# Reshaping a minibinder against a bacterial STAS domain protein

The surface this minibinder covers on its target, a bacterial STAS domain-containing protein, is built from helices and their adjoining loops. It is largely hydrophobic, with small polar residues in the middle and charges around the rim.

Target sequence: MSFKLENHENAKVVTVTESIFFDAVQDFDSAVQQAEEAGAKTVIIDLAGVEMICSSAITTIVKHHMSLQKSGNKLVIAGCNESVMKIMQLLGLNKLMTFADDLPAALKL

Starting binder, three helices in 78 residues: SLSKREQELYIKKVLKKIIYKMYKELKKEGFPAPPEIVLKELDKLNKAVEELLKKFDKELVKKVFKEAMKEFKKEVDQ

The two are predicted to dock like this:
């Protein structure tokens, strides 16, 4: 089980338990889509268990960010390790999207 | 036919070239680039990976992708 959906009072949390590579991206996209379609004001993608993320998974994150923002809803990326955060920074995504140090911090947003 | 090492070097050369070009294009936008531009550049990288996956073993492409990203991050951090 690479992806878990959890309901929190103000958010839907997609927890990722393993690194996301090309063959898992479709399932990842489906999990985030389910959270978005549930109508949550905030969708949180918890990457605390993720060591590495591929470019197509980043594409998926950016697309859902745009979709949620268009609906007046929020996407928060939680728990990026140093390596994943550096990739996000190289793409400038740290300035486009909301990042939190961990899930508890993300839930307060 | 190419050896595993020769395949690794070819895949890495292709990936690093595209990753570097993507970074340069995004940097021209002055960070942050508009999300549409980020997606356009990511699409180029994703298509290149898709083509590599048609020609090479999936686990080899994954391995070399990780190496290429790590090396690129180190080069840019300088």
């Amino acid at each position: 089980m690479s992806f878990k959906l959890e309901n929190h009072e103000n958010a839907k949390v997609v927890t990722v338990t393993e690194s996301i590579f090309f063959d898992a991206v479709q399932d990842f996209d489906s999990a985030v889509q389910q959270a978005e379609e549930a109508g949550a004001k905030t969708v949180i993608i918890d990457l605390a268990g993720v060591e590495m993320i591929c470019s197509s998974a980043i594409t998926t994150i950016v697309k859902h960010h745009m979709s949620l923002q268009k609906s007046g809803n929020k996407l928060v990326i939680a728990g990026c390790n140093e390596s994943v955060m550096k990739i996000m920074q190289l793409l400038g995504l740290n300035k486009l999207m909301t990042f939190a140090d961990d899930l508890p911090a993300a839930l307060k947003l | 036919s190419l050896s595993k090492r020769e395949q690794e070097l070819y895949i890495k050369k292709v990936l690093k070239k595209i990753i570097y070009k993507m970074y340069k294009e995004l940097k021209k936008e002055g960070f942050p680039a508009p999300p549409e531009i980020v997606l356009k550049e990511l699409d180029k990288l994703n298509k290149a990976v898709e083509e590599l996956l048609k020609k090479f073993d999936k686990e080899l492409v994954k391995k070399v992708f990780k190496e290429a990203m790590k090396e690129f991050k180190k080069e840019v951090d300088q």

All structures and binding outcomes here are computer predictions, not laboratory measurements. Each variant is built on the current lead and compared with it. Mutations always belong to the binder, and target residues are identified as such.

## p.Tyr23His/p.Phe65Tyr

Problem: What happens when a helix 1 ring shrinks and a helix 3 ring gains a hydroxyl?

Solution: The modelled interaction gets stronger, and this variant becomes the current lead. Tyr65 keeps the phenylalanine's packing against target Phe22, Met52 and Cys54 and adds a hydrogen bond to the backbone of target Ser55. His23 only grazes target Leu90, where tyrosine packed, so the new bond is the likelier benefit.

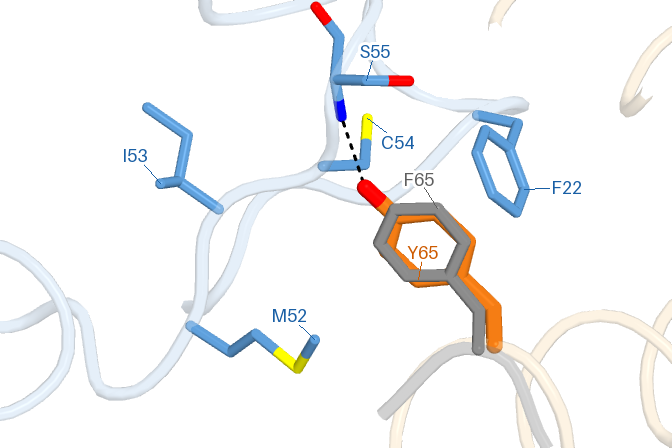
The p.Phe65Tyr mutation near target Phe22, Met52, Cys54 and Ser55, with the old side chain gray, the new one orange and target residues blue. These views use one predicted model apiece and draw its polar contacts as dashes; the text follows the consensus of the predictions, so the two can differ.

## p.Lys66Ser/p.Lys73Ile

Problem: What follows from replacing two helix 3 lysines with serine and isoleucine?

Solution: Predicted binding stays about level, and the lead stands. Ser66 gives up packing on target Phe21 and Met52. Ile73 cannot hydrogen-bond to target Ser83 as lysine does, but packs against it and target Lys86 and Ile87. Neither lysine appears essential.

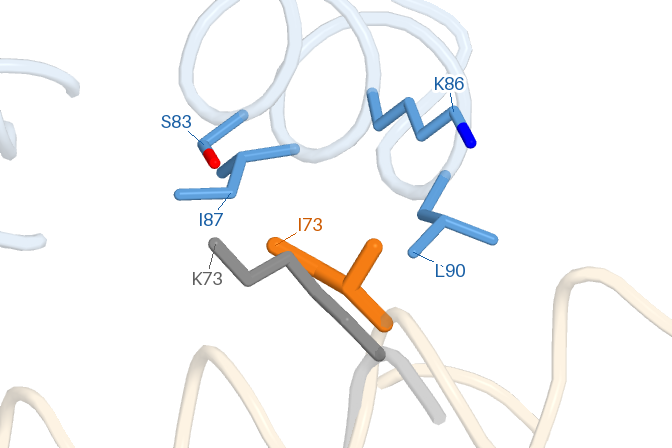
The p.Lys73Ile mutation beside target Ser83, Lys86, Ile87 and Leu90.

## p.Ala33Phe/p.Lys73Leu

Problem: How does a ring in the loop after helix 1 fare alongside leucine in helix 3?

Solution: The pair strengthens the modelled interaction and is carried forward. Ala33 only brushes target Leu96, whereas Phe33 lies against target Leu91 and Gly92, where glycine's lack of a side chain may leave room for a ring. Leu73 packs much as isoleucine does in the preceding variant, which tentatively points to Phe33 for the gain.

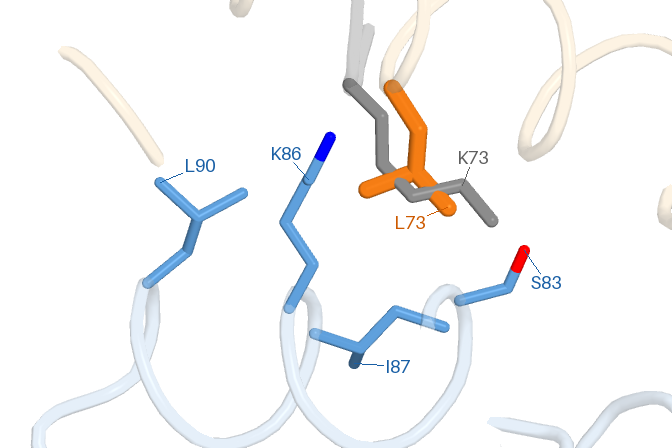
The p.Lys73Leu mutation beside target Ser83, Lys86, Ile87 and Leu90.

## p.Leu39Phe/p.Leu73Phe

Problem: What if interface leucines in helices 2 and 3 both become phenylalanine?

Solution: The modelled interaction gets far weaker, so both leucines stay. Phe39 still meets target Thr59, Val62 and Lys63 but loses Met66. Phe73 trades target Ser83 for Leu90. Rigid rings may fit these helical surfaces less well than leucine does.

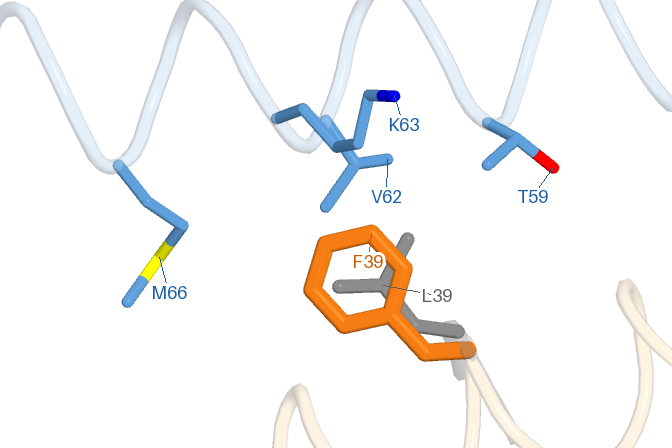
The p.Leu39Phe mutation near target Thr59, Val62, Lys63 and Met66.

## p.Phe31Leu/p.Asp77Asn

Problem: What comes of a smaller loop residue and a neutralized end of helix 3?

Solution: Little changes in predicted strength, and neither mutation is kept. Leu31 largely withdraws from target Gly92 and Lys95. Asn77 replaces the salt bridge to target Lys86 with a hydrogen bond, perhaps an adequate substitute at the rim.

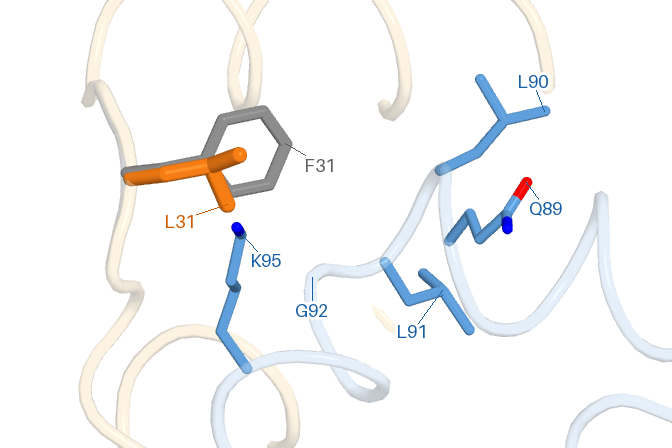
The p.Phe31Leu mutation near target Leu90, Leu91, Gly92 and Lys95.

## p.Lys66Ile/p.Asp77Gln

Problem: How does helix 3 respond to losing one charge of each sign?

Solution: The modelled interaction holds steady, leaving the lead in place. Ile66 packs on target Phe21 just as lysine does. Gln77 scarcely reaches target Lys86, suggesting that this salt bridge contributes little.

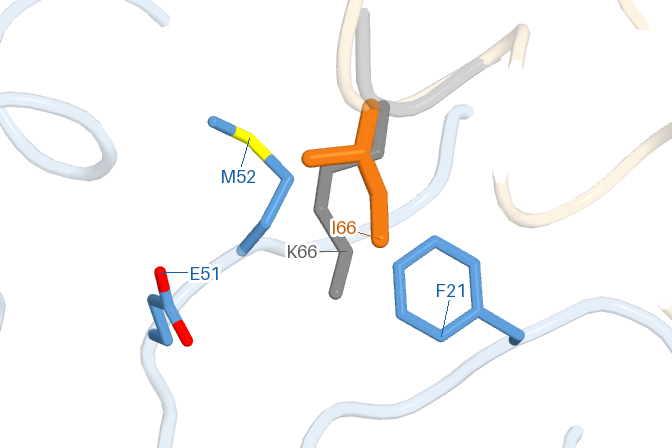
The p.Lys66Ile mutation near target Phe21, Glu51 and Met52.

## p.Phe33Pro/p.Glu36Lys

Problem: What does a loop proline do when paired with a charge reversal early in helix 2?

Solution: Computed binding is much the same, and the lead is unchanged. Pro33 retains target Leu91 but not Gly92, while Lys36 loses glutamate's contact with target Met66. Position 33 may need only a nonpolar side chain that reaches target Leu91.

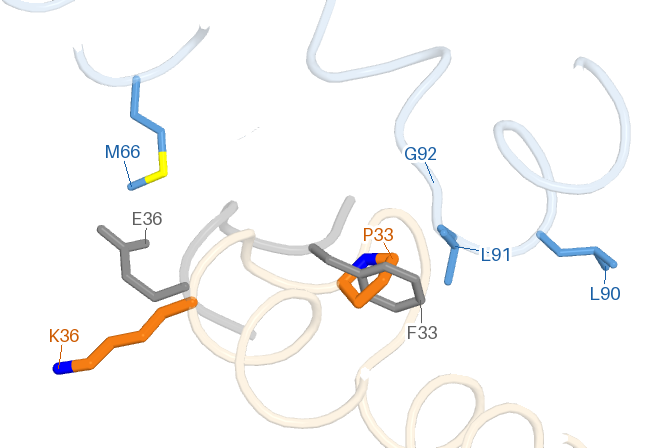
The p.Phe33Pro/p.Glu36Lys mutations near target Met66, Leu90, Leu91 and Gly92.

## p.Pro34Phe/p.Val38Ser/p.Leu42Tyr/p.Leu73Phe

Problem: Where do three new aromatic rings and a serine in helix 2 take the design?

Solution: Predicted binding weakens sharply, and the variant is dropped. Position 34 stays out of contact. Polar Ser38 loses valine's packing on target Leu93, Tyr42 loses target Thr59, and Phe73 again loses target Ser83. Disturbed hydrophobic packing is a plausible cause, though no single mutation can be blamed.

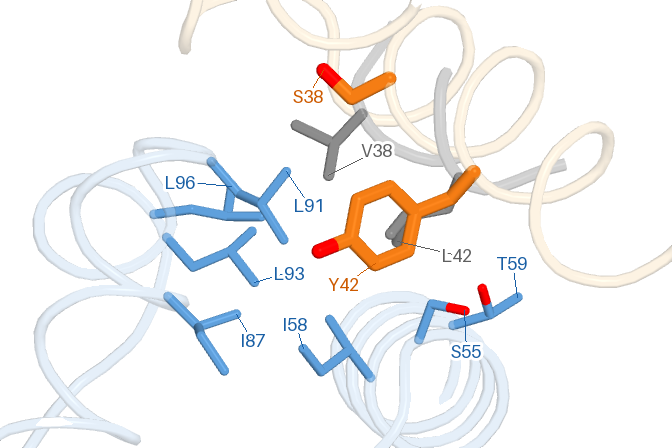
The p.Val38Ser/p.Leu42Tyr mutations near target Ser55, Ile58, Thr59, Leu91 and Leu93.

## p.Phe33Ile/p.Asn46Leu/p.Leu53Val/p.Phe72Met

Problem: What happens when a mid-interface asparagine becomes leucine and three hydrophobic residues shrink?

Solution: A much weaker modelled interaction rules this variant out. Asn46 hydrogen-bonds to target Ser55, Thr59 and the backbone of Ser56, whereas Leu46 merely rests on that last residue. Stranding these polar groups is probably costly. Ile33 also loosens from target Leu91 and Gly92, while Val53 and Met72 keep their partners, target Phe22 and Leu90.

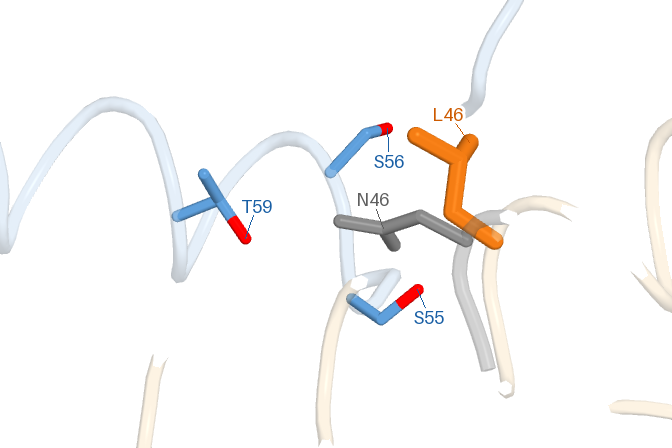
The p.Asn46Leu mutation beside target Ser55, Ser56 and Thr59.

## p.Glu36Ile/p.Lys70Arg/p.Phe72Glu/p.Leu73Tyr

Problem: How does a more polar stretch of helix 3 fare, together with isoleucine in helix 2?

Solution: The modelled interaction is far weaker, and the lead stays. Ile36 loses target Met66, and Arg70 keeps the salt bridge to target Glu51 but leaves Met52. Glu72 abandons target Leu90, a poor partner for a charge. Tyr73 hydrogen-bonds to target Ser83 but loses Ile87. Uncovering these hydrophobic residues probably outweighs the new bond.

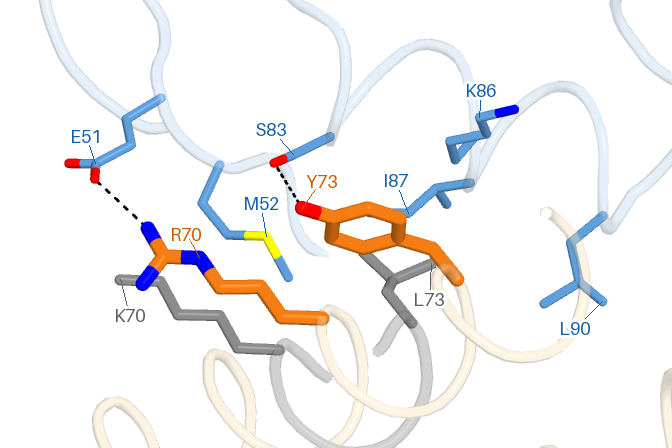
The p.Lys70Arg/p.Leu73Tyr mutations near target Glu51, Met52, Ser83, Lys86 and Ile87.

## p.Phe31Leu/p.Lys58Leu/p.Val61Leu/p.Lys66Ser

Problem: What do three leucines and a serine, spread across the loop and helix 3, bring about?

Solution: Predicted binding gets stronger, and all four mutations enter the current lead. Leu61 packs on target Phe22, which the shorter valine hardly reaches. Leu58 stays against target Asp23 without lysine's salt bridge. Leu31 again loosens from target Gly92, and Ser66 keeps target Phe21. Since these last two mutations also appear in neutral variants, the gain may come from positions 58 and 61.

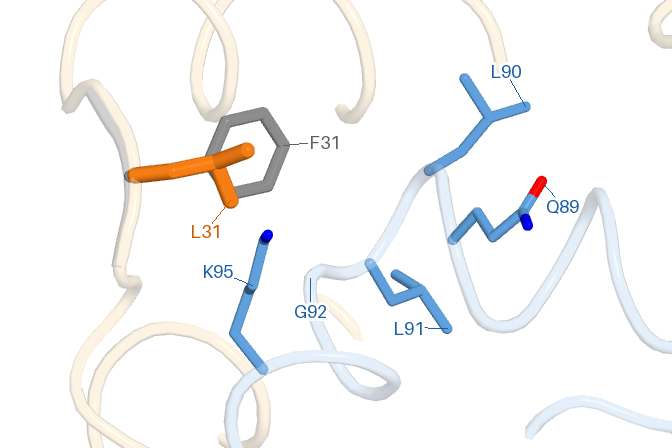
The p.Phe31Leu mutation near target Leu90, Leu91, Gly92 and Lys95.

## p.Lys62Val/p.Met69Trp

Problem: What results from placing valine and tryptophan on the binding face of helix 3?

Solution: The modelled interaction gets weaker, so neither is retained. Val62 still packs on target Phe21 and Phe22 but removes the remaining salt bridge to target Asp23, a likely cost. Trp69 meets target Met52 and Ile87 as methionine does, so the contacts reveal no penalty for its bulk.

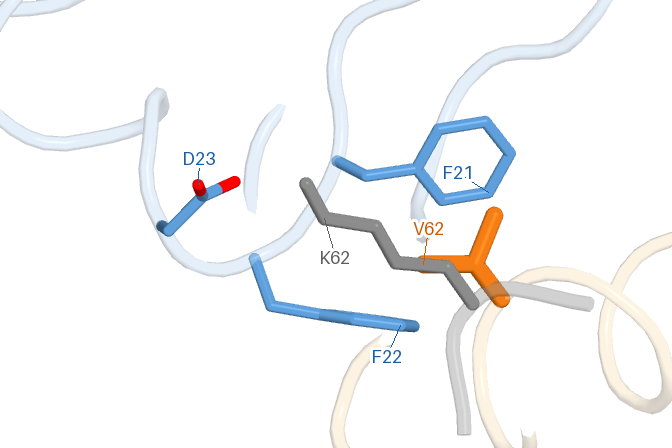
The p.Lys62Val mutation beside target Phe21, Phe22 and Asp23.

## p.Leu39Asn/p.Val49Tyr

Problem: How does helix 2 take an asparagine and a tyrosine in place of aliphatic residues?

Solution: Computed binding declines, and the lead remains. Polar Asn39 keeps target Val62 but loses Thr59 and Lys63. Tyr49 packs on target Phe22 as valine does, yet binder Leu61 and Lys62 lose that ring, which suggests crowding.

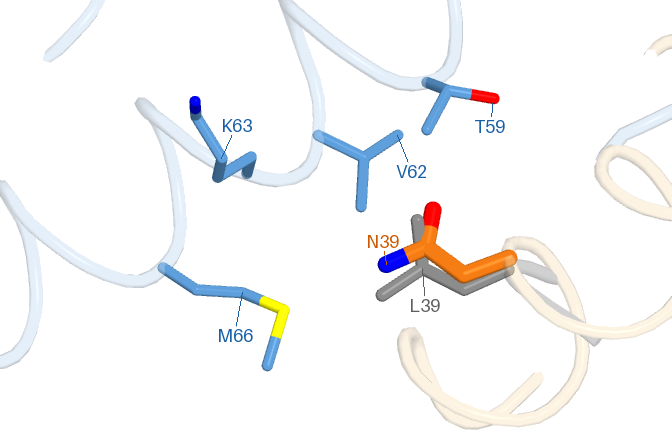
The p.Leu39Asn mutation near target Thr59, Val62, Lys63 and Met66.

## p.Lys62Ile/p.Phe72Leu

Problem: What if a lysine and a phenylalanine in helix 3 both turn aliphatic?

Solution: This pair greatly weakens the modelled interaction and is discarded. Ile62, like valine, keeps target Phe21 and Phe22 but cannot pair with target Asp23. Leu72 falls short of target Leu90, and this extra loss may explain the steeper drop.

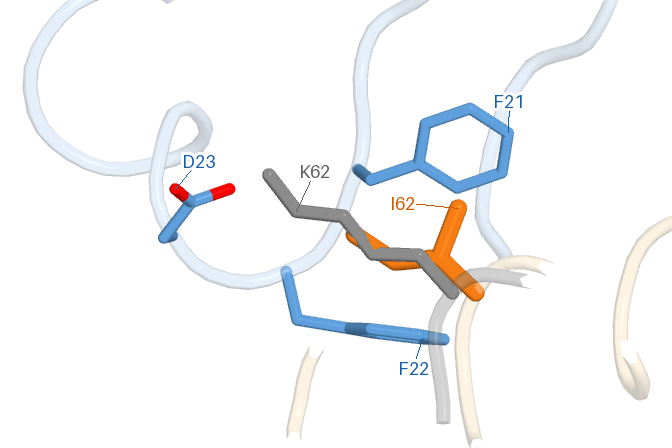
The p.Lys62Ile mutation beside target Phe21, Phe22 and Asp23.

## p.Met22Leu/p.Leu53Arg/p.Tyr65Ser/p.Asp77Trp

Problem: What is the net effect of these changes across all three helices?

Solution: Predicted binding is weaker, and the lead holds. Ser65 forfeits target Cys54, most contact with target Phe22, and the backbone bond to target Ser55. Leu22 slips from target Leu91, while Arg53 stays on target Phe22. Trp77 swaps its salt bridge for packing on target Lys86, Gln89 and Leu90, apparently too little compensation.

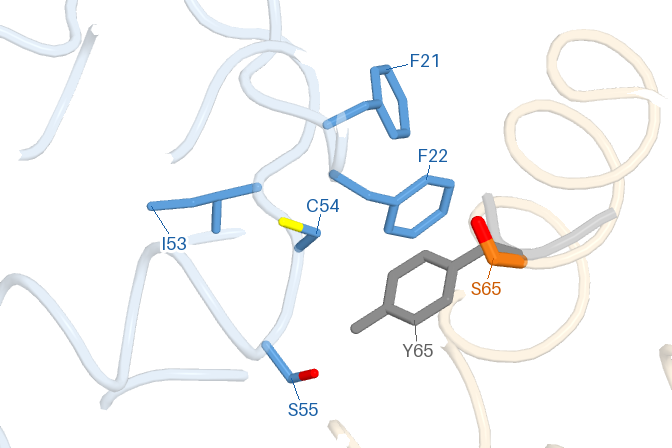
The p.Tyr65Ser mutation near target Phe21, Phe22, Cys54 and Ser55.

## p.Leu45Ser/p.Val49Trp/p.Leu53Ile/p.Leu58His

Problem: What follows from remodelling the end of helix 2 and the start of helix 3?

Solution: The modelled interaction weakens, and the variant is set aside. Ser45 exchanges packing on target Ser55 for a hydrogen bond. Trp49 and Ile53 remain on target Phe22, joined by His58, which leaves target Asp23. Binder Val38 and Leu42 both lose target Leu91, hinting that the added bulk shifts helix 2.

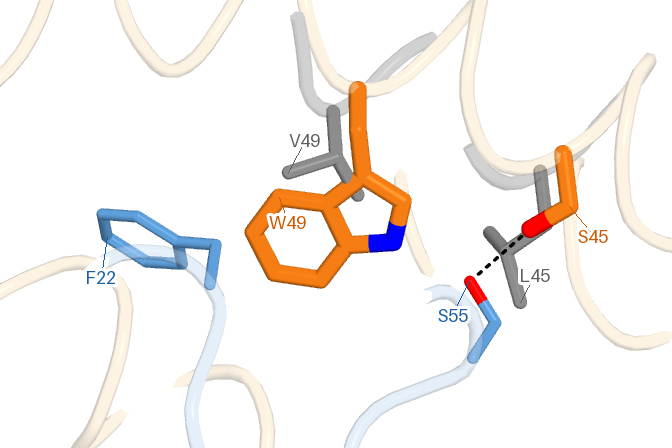
The p.Leu45Ser/p.Val49Trp mutations beside target Phe22 and Ser55.

## p.Phe33Ala/p.Leu60Ile/p.Leu61Val/p.Leu73Lys

Problem: What happens when three starting residues return and helix 3 gains an isoleucine?

Solution: Weaker predicted binding leaves the lead as it is. Ala33 loses target Leu91 and Gly92, and Val61 recedes from target Phe22. Lys73 regains its hydrogen bond to target Ser83, while position 60 stays out of contact. The lost hydrophobic packing probably outweighs the restored bond.

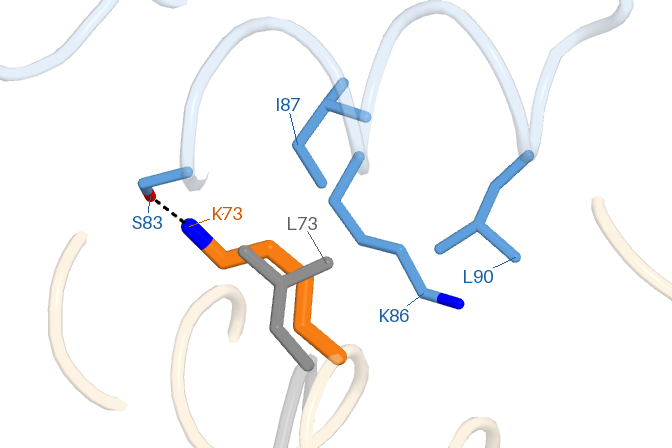
The p.Leu73Lys mutation beside target Ser83, Lys86, Ile87 and Leu90.

## The resulting design

The best design overall carries p.Tyr23His/p.Phe31Leu/p.Ala33Phe/p.Lys58Leu/p.Val61Leu/p.Phe65Tyr/p.Lys66Ser/p.Lys73Leu. Its modelled interaction is far stronger than the starting binder's, and its interface is predicted with confidence.

Final sequence: SLSKREQELYIKKVLKKIIYKMHKELKKEGLPFPPEIVLKELDKLNKAVEELLKKFDLELLKKVYSEAMKEFLKEVDQ

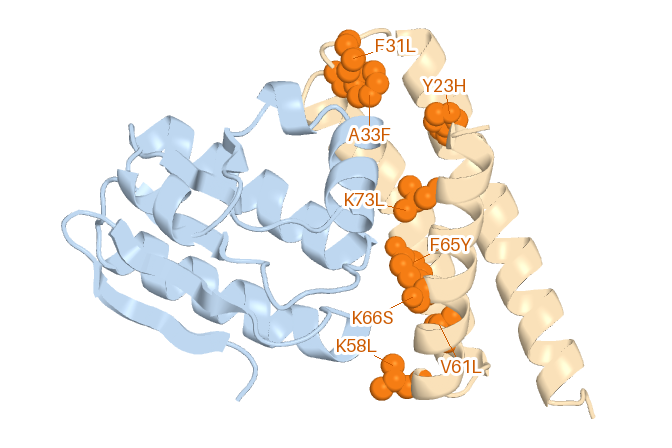
The final complex, with the target pale blue, the binder pale orange and side chains that differ from the start as orange spheres.

## What this target wants

The predictions favor well-fitted hydrophobic cover around a few polar anchors, though the grouped mutations make each assignment an inference. Target Phe22 suits aliphatic residues at binder positions 49, 53 and 61. Binder Leu39 and Leu42 cover the target helix around Thr59, while binder Met22, Phe33, Val38, Phe72 and Leu73 cover target Ile87, Leu90 and Leu91.

The favored anchors are binder Asn46 for target Ser55, Ser56 and Thr59, binder Tyr65 for the backbone of target Ser55, and binder Lys62 for target Asp23. Binder positions 31, 36, 66 and 77 look more tolerant.

The predictions argue against aromatic rings at binder positions 39, 42, 49 and 73, polar residues at 38, 39 and 72, and hydrophobic replacements for Asn46 or Lys62.